Scientist: The surface this nanobody covers combines strands bearing aromatic side chains, an acidic loop and a basic stretch near the N-terminus. It belongs to Gar1, an H/ACA RNA-protein complex protein from Nitrososphaerota.

The target sequence is: MSKLKRGPVFLGILLHNVGNEAVLKGKAVPRLGVKAYDEELNDVGYVTNIFGPVNSHFVAIKLTTDKKYPQGSKFYIME

The starting binder is: QVQLQESGGGLVQAGGSLRLSCAASAAIFRFNAMGWYRQAPGKERAAAAAASRGGNTLAADSVKGRFTISRDNAKNTVYLQMNSLKPEDTAVYYCAALRLTERPTYYWGQGTQVTVSS

Predicted starting complex, target first:
Amino acid sequence: MSKLKRGPVFLGILLHNVGNEAVLKGKAVPRLGVKAYDEELNDVGYVTNIFGPVNSHFVAIKLTTDKKYPQGSKFYIME
Amino acid sequence: QVQLQESGGGLVQAGGSLRLSCAASAAIFRFNAMGWYRQAPGKERAAAAAASRGGNTLAADSVKGRFTISRDNAKNTVYLQMNSLKPEDTAVYYCAALRLTERPTYYWGQGTQVTVSS
Repeated sequence: MSKLKRGPVFLGILLHNVGNEAVLKGKAVPRLGVKAYDEELNDVGYVTNIFGPVNSHFVAIKLTTDKKYPQGSKFYIME
Repeated sequence: QVQLQESGGGLVQAGGSLRLSCAASAAIFRFNAMGWYRQAPGKERAAAAAASRGGNTLAADSVKGRFTISRDNAKNTVYLQMNSLKPEDTAVYYCAALRLTERPTYYWGQGTQVTVSS
């Protein structure tokens, strides 16, 4: 419900983009559909997939912004 | 923390307005997101509003439309304009600086009391 409750949790770092999707090396394990935010707290889209090995997972974000992010960019979710 | 200093708290009647200020050191202000958190009696500290380094803002649903956060980069100061105050807004309000790294961390002010009477 609230976009800002307890604060940002580090979701992962950008590995590469494919069209309107960002693929991250994951740190947190989010719920599907939660909003994702960049380092400037812009709403950049939402989580669409979590995949890969259990100890080294990846997170896909569907981007809803035109902003381009370089490899290594950090993304966050709100608890 | 000596690096963040809140002011502007006090007693106000419901429906009233109050403006909180938080002065920060240049290094803290320039390199961090800034925010306001509040802790009501018997509750956990929760975010009320935040502003990114670039000026993008977020607000908790409970205060959206009533509270506005703003940054004055020339004065290294962040403000919280609180309008249409309700008794449930009564809390200690903390200024916070937020390091958005792989391990987000917080720098906290000492807090300022806001009391909204009915």

Colleague: Numbering runs sequentially along each chain, without an antibody scheme. The structures are computed rather than measured, so every effect on binding is a prediction too.

Scientist: What does Y106K do in the binder's CDR3?

Colleague: It ranks better and becomes the working design. Tyrosine and lysine both hydrogen-bond to the backbone of target R6, so the contacts do not explain the gain.

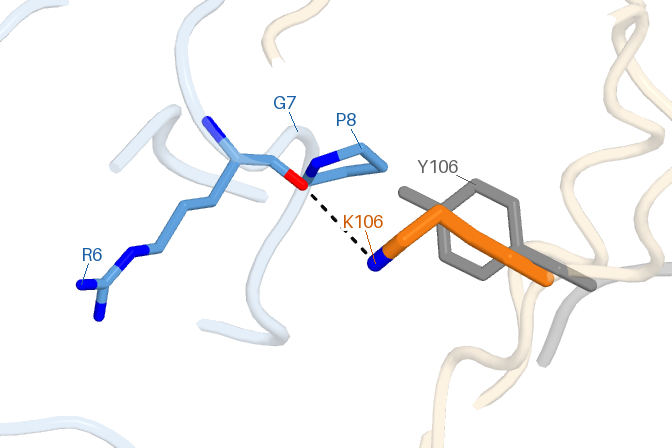
Y106K near target R6, G7 and P8, with the old side chain gray, the new one orange and target residues blue. These views use one predicted model apiece and draw its polar contacts as dashes; the text follows the consensus of the predictions, so the two can differ.

Scientist: What about R99I, E102R and K106D, all in CDR3?

Colleague: That mutant ranks far worse, and it cannot be placed reliably on the target. Binder R99 has no lasting contact to lose, whereas E102 lies against target F10 and K74, and K106 bonds to target R6. Both charge reversals could bring like charges together, though that is an inference.

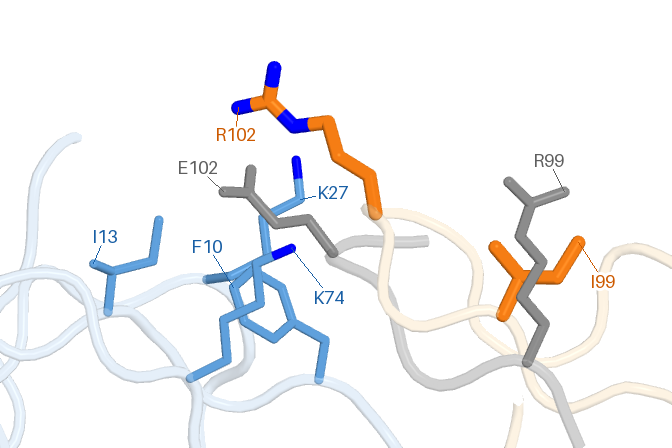
E102R and R99I, with target F10, I13, K27 and K74.

Scientist: And N56G in CDR2, together with K106Y?

Colleague: The pair is expected to hurt badly. Binder N56 hydrogen-bonds to target N42 and the E40 backbone, while glycine merely grazes N42. Binder S52 also loses a bond to E40, and P104 leaves target F10. Tyrosine keeps the bond to target R6 but undoes the earlier gain, so glycine cannot take all the blame.

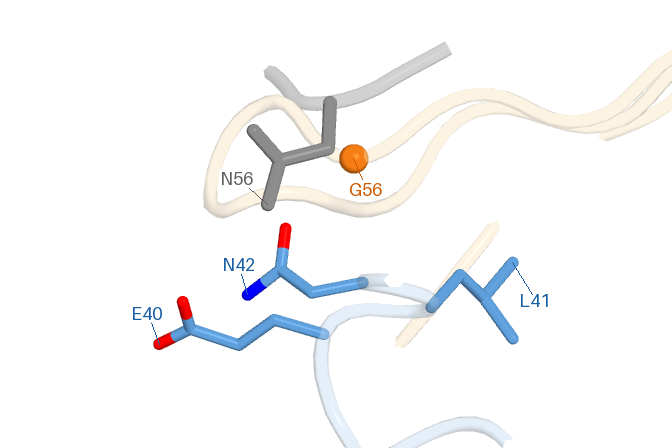
N56G beside target E40, L41 and N42.

Scientist: How do N56L and E102M fare?

Colleague: They are predicted to be strongly deleterious, with no dependable binding geometry. Leucine's side chain cannot supply asparagine's hydrogen bonds to target E40 and N42, and methionine removes a negative charge beside target K74. Either could matter.

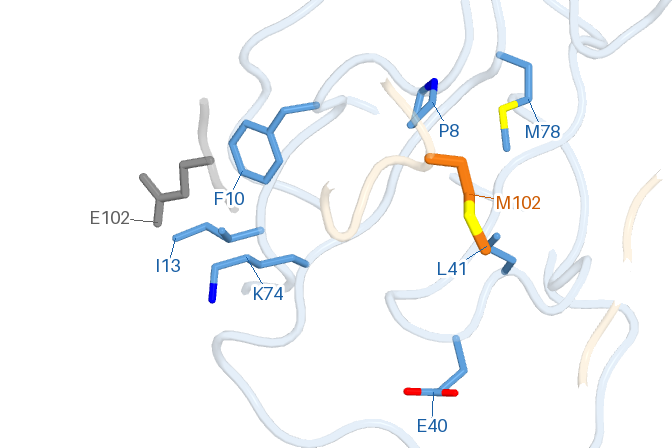
E102M laid onto the earlier design's pose, with target residues including F10, I13 and K74.

Scientist: Suppose CDR3 takes L100V and P104V.

Colleague: The mutant is predicted to bind far worse. Binder L100 rests against target P8, L41 and Y76; the shorter valine retains only Y76, along with its backbone hydrogen bond there. At binder 104, valine trades target F10 for P8, and elsewhere binder E44 loses its salt bridge to target R6. Reduced hydrophobic coverage may contribute.

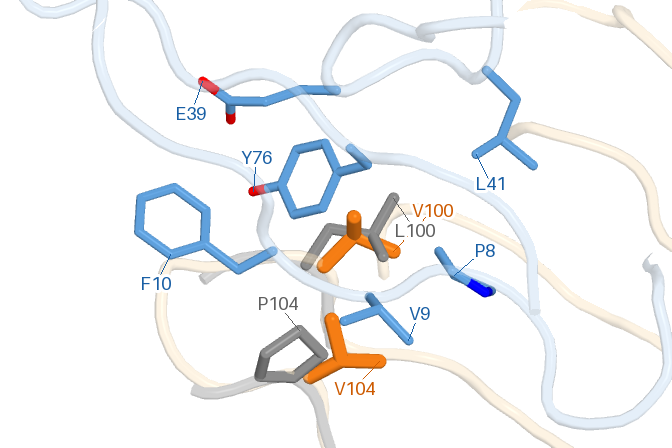
L100V and P104V among target P8, F10, L41 and Y76.

Scientist: What happens with L100F alone?

Colleague: It is predicted to be neutral, so the working design keeps leucine. The ring preserves leucine's contacts and adds target E39, while binder P104 gains target P8 and V9. There appears to be room for phenylalanine, but extra contact need not improve the ranking.

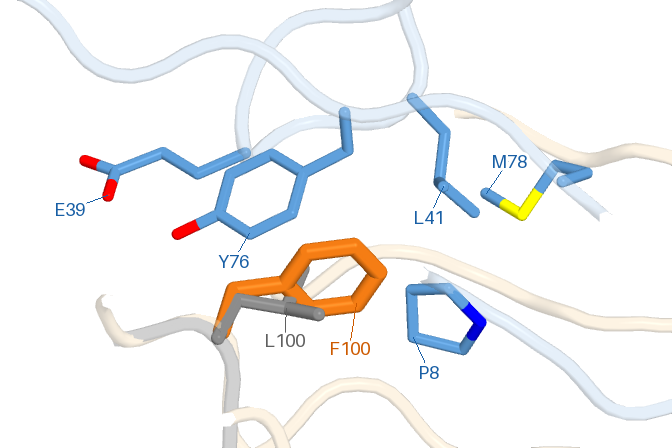
L100F with target P8, E39, L41 and Y76.

Scientist: And N56D combined with L100Y?

Colleague: This ranks far worse, and its placement is uncertain. Aspartate would put a negative charge where neutral asparagine bonds to the target's acidic loop at E40. Tyrosine would bring a hydroxyl into leucine's largely nonpolar site by target P8, L41 and Y76. Both are plausible costs, neither isolated.

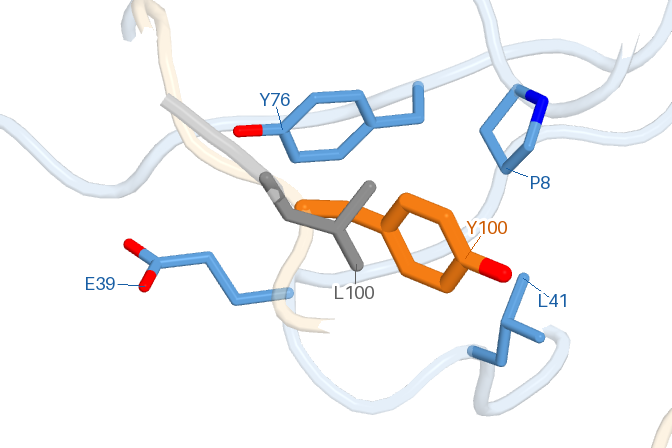
L100Y near target P8, E39, L41 and Y76.

Scientist: What comes of A51Y, R53L and G54S in CDR2?

Colleague: Together they are predicted to be very harmful. In the working design, A51 and R53 only brush target L41 and E40, respectively, and the G54 backbone bonds to E40. Added bulk or the loss of a positive charge might be responsible, but there is no trustworthy mutant complex to inspect.

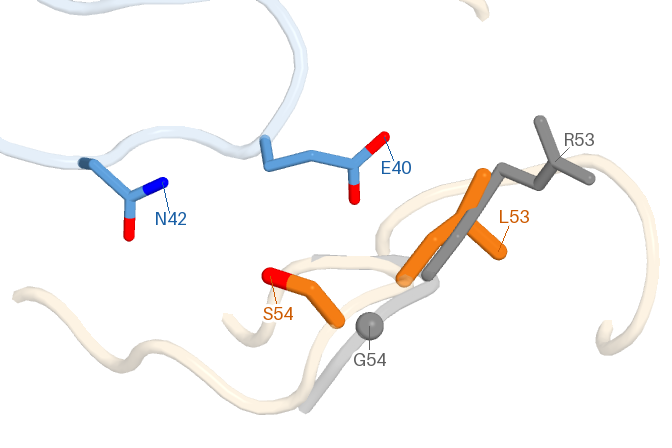
G54S and R53L beside target E40 and N42.

Scientist: How about A50V with G54S, in the same loop?

Colleague: These are expected to help, and both join the working design. Valine settles against target L41, which alanine hardly reaches. Serine keeps the backbone bond to target E40 and adds one from its hydroxyl, while binder R53 gains a salt bridge and a backbone bond to E40. This network may outweigh the losses, which include a bond from binder S52 to that same glutamate.

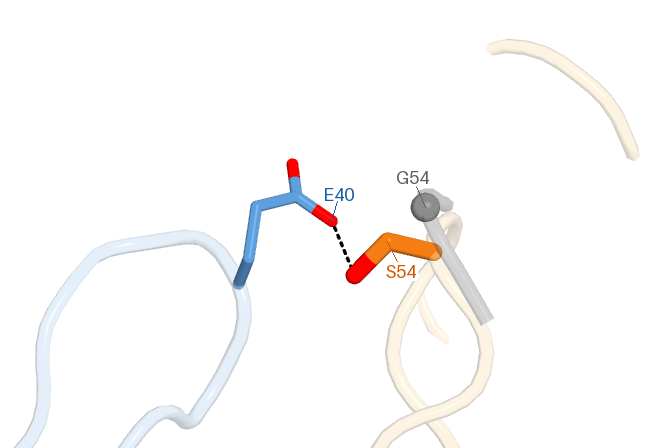
G54S next to target E40.

Scientist: Back in CDR3, what do L98V and L100I do?

Colleague: They rank worse. Valine still meets target P8, and isoleucine keeps the contacts with target P8 and Y76 while adding L41. Binder P104 does lose target F10, so branching near the backbone might shift the loop, but the substituted residues' own contacts offer no explanation.

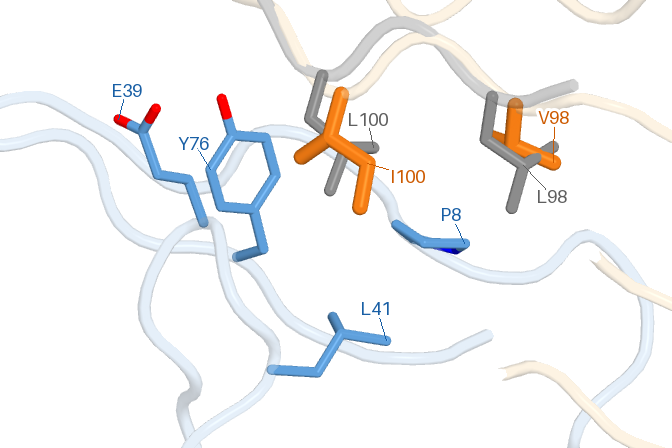
L100I and L98V with target P8, E39, L41 and Y76.

Scientist: And S52N in CDR2 with P104W in CDR3?

Colleague: That combination is predicted to bind far worse and yields no convincing complex. Binder S52 nestles against target E40 and L41, bonding to the E40 backbone, while P104 touches target F10. Larger side chains may not fit, and losing proline could loosen CDR3.

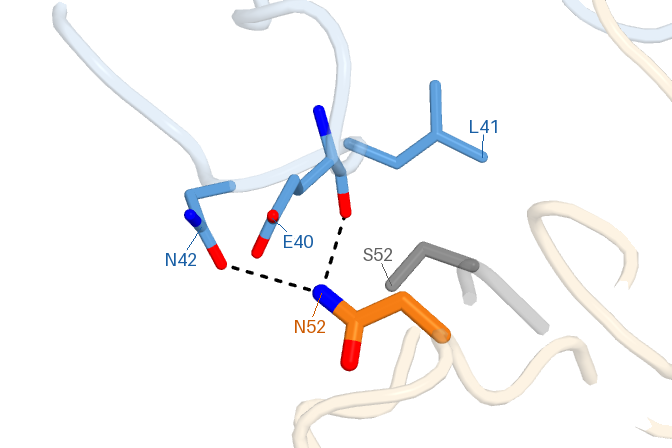
S52N beside target E40, L41 and N42.

Scientist: What is the effect of S54G, T105I and K106Y?

Colleague: They are expected to hurt greatly. Glycine retains only the backbone bond to target E40, and binder R53 loses its own backbone bond there. Binder 105, in CDR3, makes no persistent contact either way, and 106 still bonds to target R6. Reversing substitutions from both earlier improvements probably contributes.

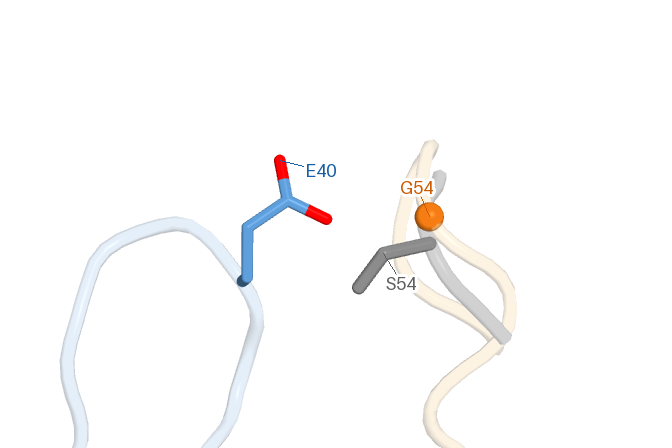
S54G next to target E40.

Scientist: What about A59I in CDR2, plus E102W and K106E?

Colleague: The mutant ranks worse. Binder 59 only skims target L4 before and after. Tryptophan keeps target F10 but exchanges K74 for K25, G26 and K27. Glutamate at 106, unable to donate a side-chain hydrogen bond, loses target R6, and binder T101 loses its bond to target Y76. The new contacts apparently do not compensate.

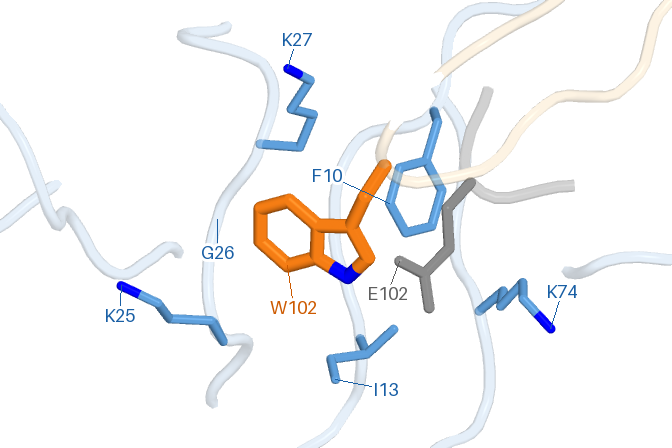
E102W among target F10, K25, G26, K27 and K74.

Scientist: How do A59T, L98Y and L100F turn out?

Colleague: They are predicted to be highly deleterious. Threonine remains at the fringe of target L4, tyrosine keeps target P8, and phenylalanine adds target E39. Binder R53 loses its backbone bond to target E40, but the contacts explain little of so large a drop. Since L100F is neutral on an earlier design, the bulk of Y98 is a suspect.

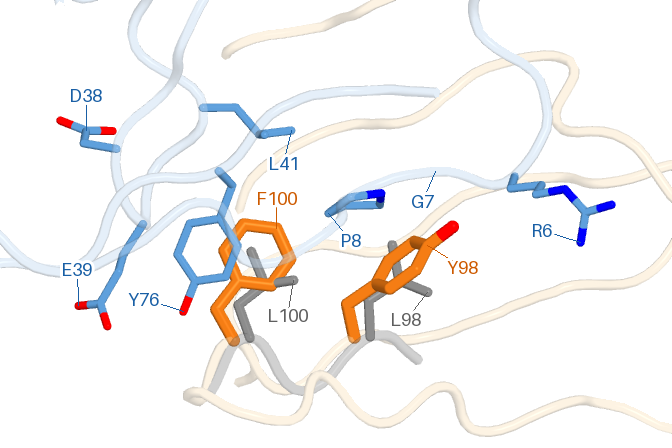
L100F and L98Y near target P8, E39, L41 and Y76.

Scientist: And L98I by itself?

Colleague: It is predicted to be harmless but no help, so leucine stays. Isoleucine makes only glancing contact with target P8, where leucine sits snugly. Binder E44 gains a salt bridge to target K5 while R53 loses its backbone bond to target E40, and such shifts may cancel.

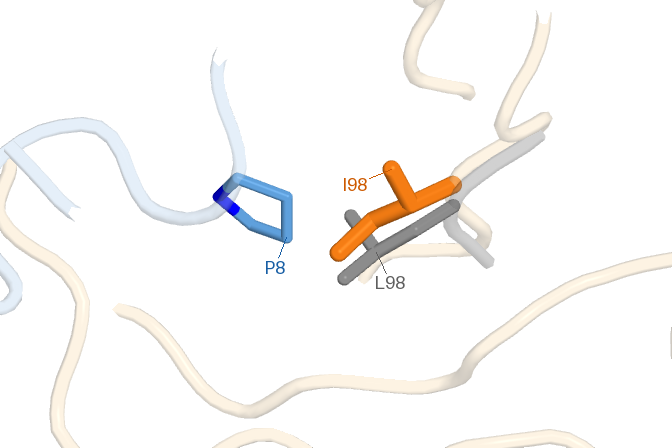
L98I beside target P8.

Scientist: What do A59T, L100F and T101S give?

Colleague: This mutant is predicted to bind better, and all three enter the working design. Binder 59 still scarcely reaches target L4. Phenylalanine extends leucine's coverage of target P8 and Y76 to E39 and L41, though its backbone bond to Y76 goes. Next door, serine keeps threonine's backbone bond to Y76, and in the framework, binder E44 regains its salt bridge to target R6. The smaller serine may help the ring settle, but no mutant isolates it.

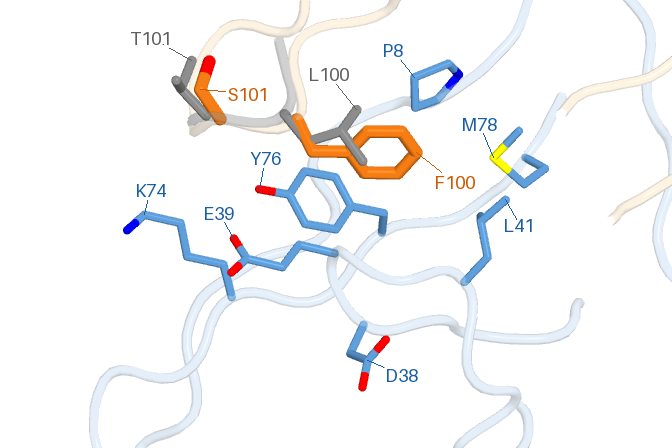
L100F and T101S with target P8, E39, L41, K74 and Y76.

Scientist: What does S54F do in CDR2?

Colleague: It is expected to hurt. Phenylalanine still leans on target E40, but both the side-chain and backbone hydrogen bonds disappear. As a single substitution, it is good evidence that this site favors hydrogen bonding over hydrophobic bulk.

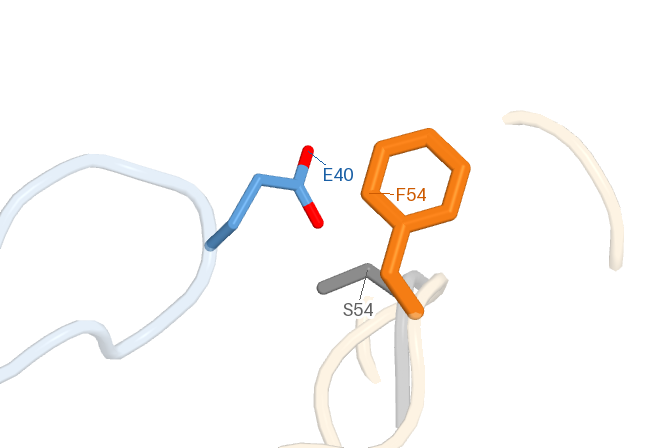
S54F next to target E40.

Scientist: And L58I in CDR2, with F100Y and E102Y?

Colleague: They rank far worse. Isoleucine keeps target Y37, L41 and M78 and adds L4. Tyrosine at 100 loses target E39 and L41, perhaps because its hydroxyl fits poorly. Tyrosine at 102 keeps target F10 but leaves K74 for I13 and a backbone bond to K27. Binder S101 also loses its bond to target Y76, suggesting a displaced CDR3.

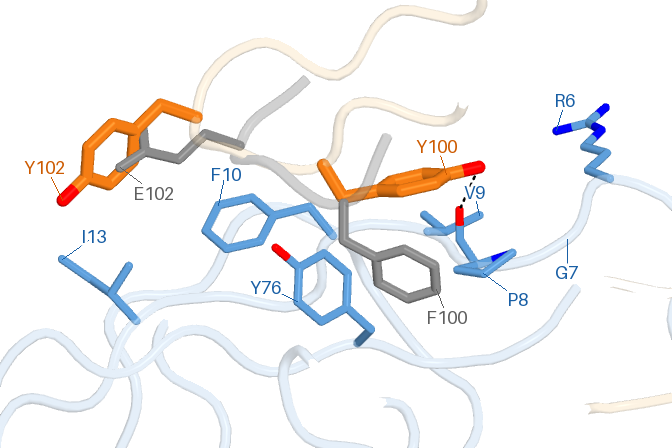
F100Y and E102Y with target P8, F10, I13 and Y76.

Scientist: Which design is best overall?

Colleague: The one carrying A50V, G54S, A59T, L100F, T101S and Y106K. It ranks far better than the start, and its interface is predicted with confidence.

Its sequence is: QVQLQESGGGLVQAGGSLRLSCAASAAIFRFNAMGWYRQAPGKERAAAAVASRSGNTLTADSVKGRFTISRDNAKNTVYLQMNSLKPEDTAVYYCAALRFSERPTKYWGQGTQVTVSS

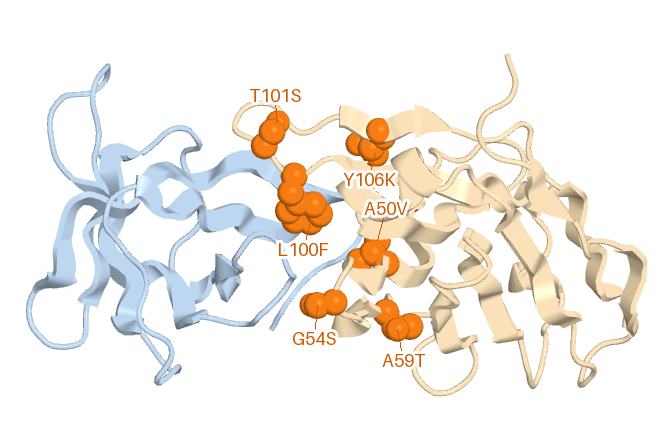
The whole final complex, with the target pale blue, the binder pale orange and side chains that differ from the start as orange spheres.

Scientist: So what does this target want from a binder?

Colleague: At the target's acidic loop, around E40, the predictions favor a polar CDR2: small hydrogen-bonding serines at 52 and 54, a positive R53 and a neutral amide at 56. Beside them, hydrophobic binder V50 and L58 cover target L4, Y37, L41 and M78.

In CDR3 they favor phenylalanine or leucine at 100 against target P8, L41 and Y76, a backbone bond from 101 to target Y76, glutamate at 102 beside target K74, and proline at 104 over target F10. Binder K106 and framework Y37, E44 and A47 hold the target's N-terminal stretch.

They disfavor phenylalanine at binder 54. With less certainty, because these substitutions come in combinations, they also argue against tyrosine at 98 or 100, valine or isoleucine at 100, acidic residues at 56 or 106, and replacing N56, E102 or P104.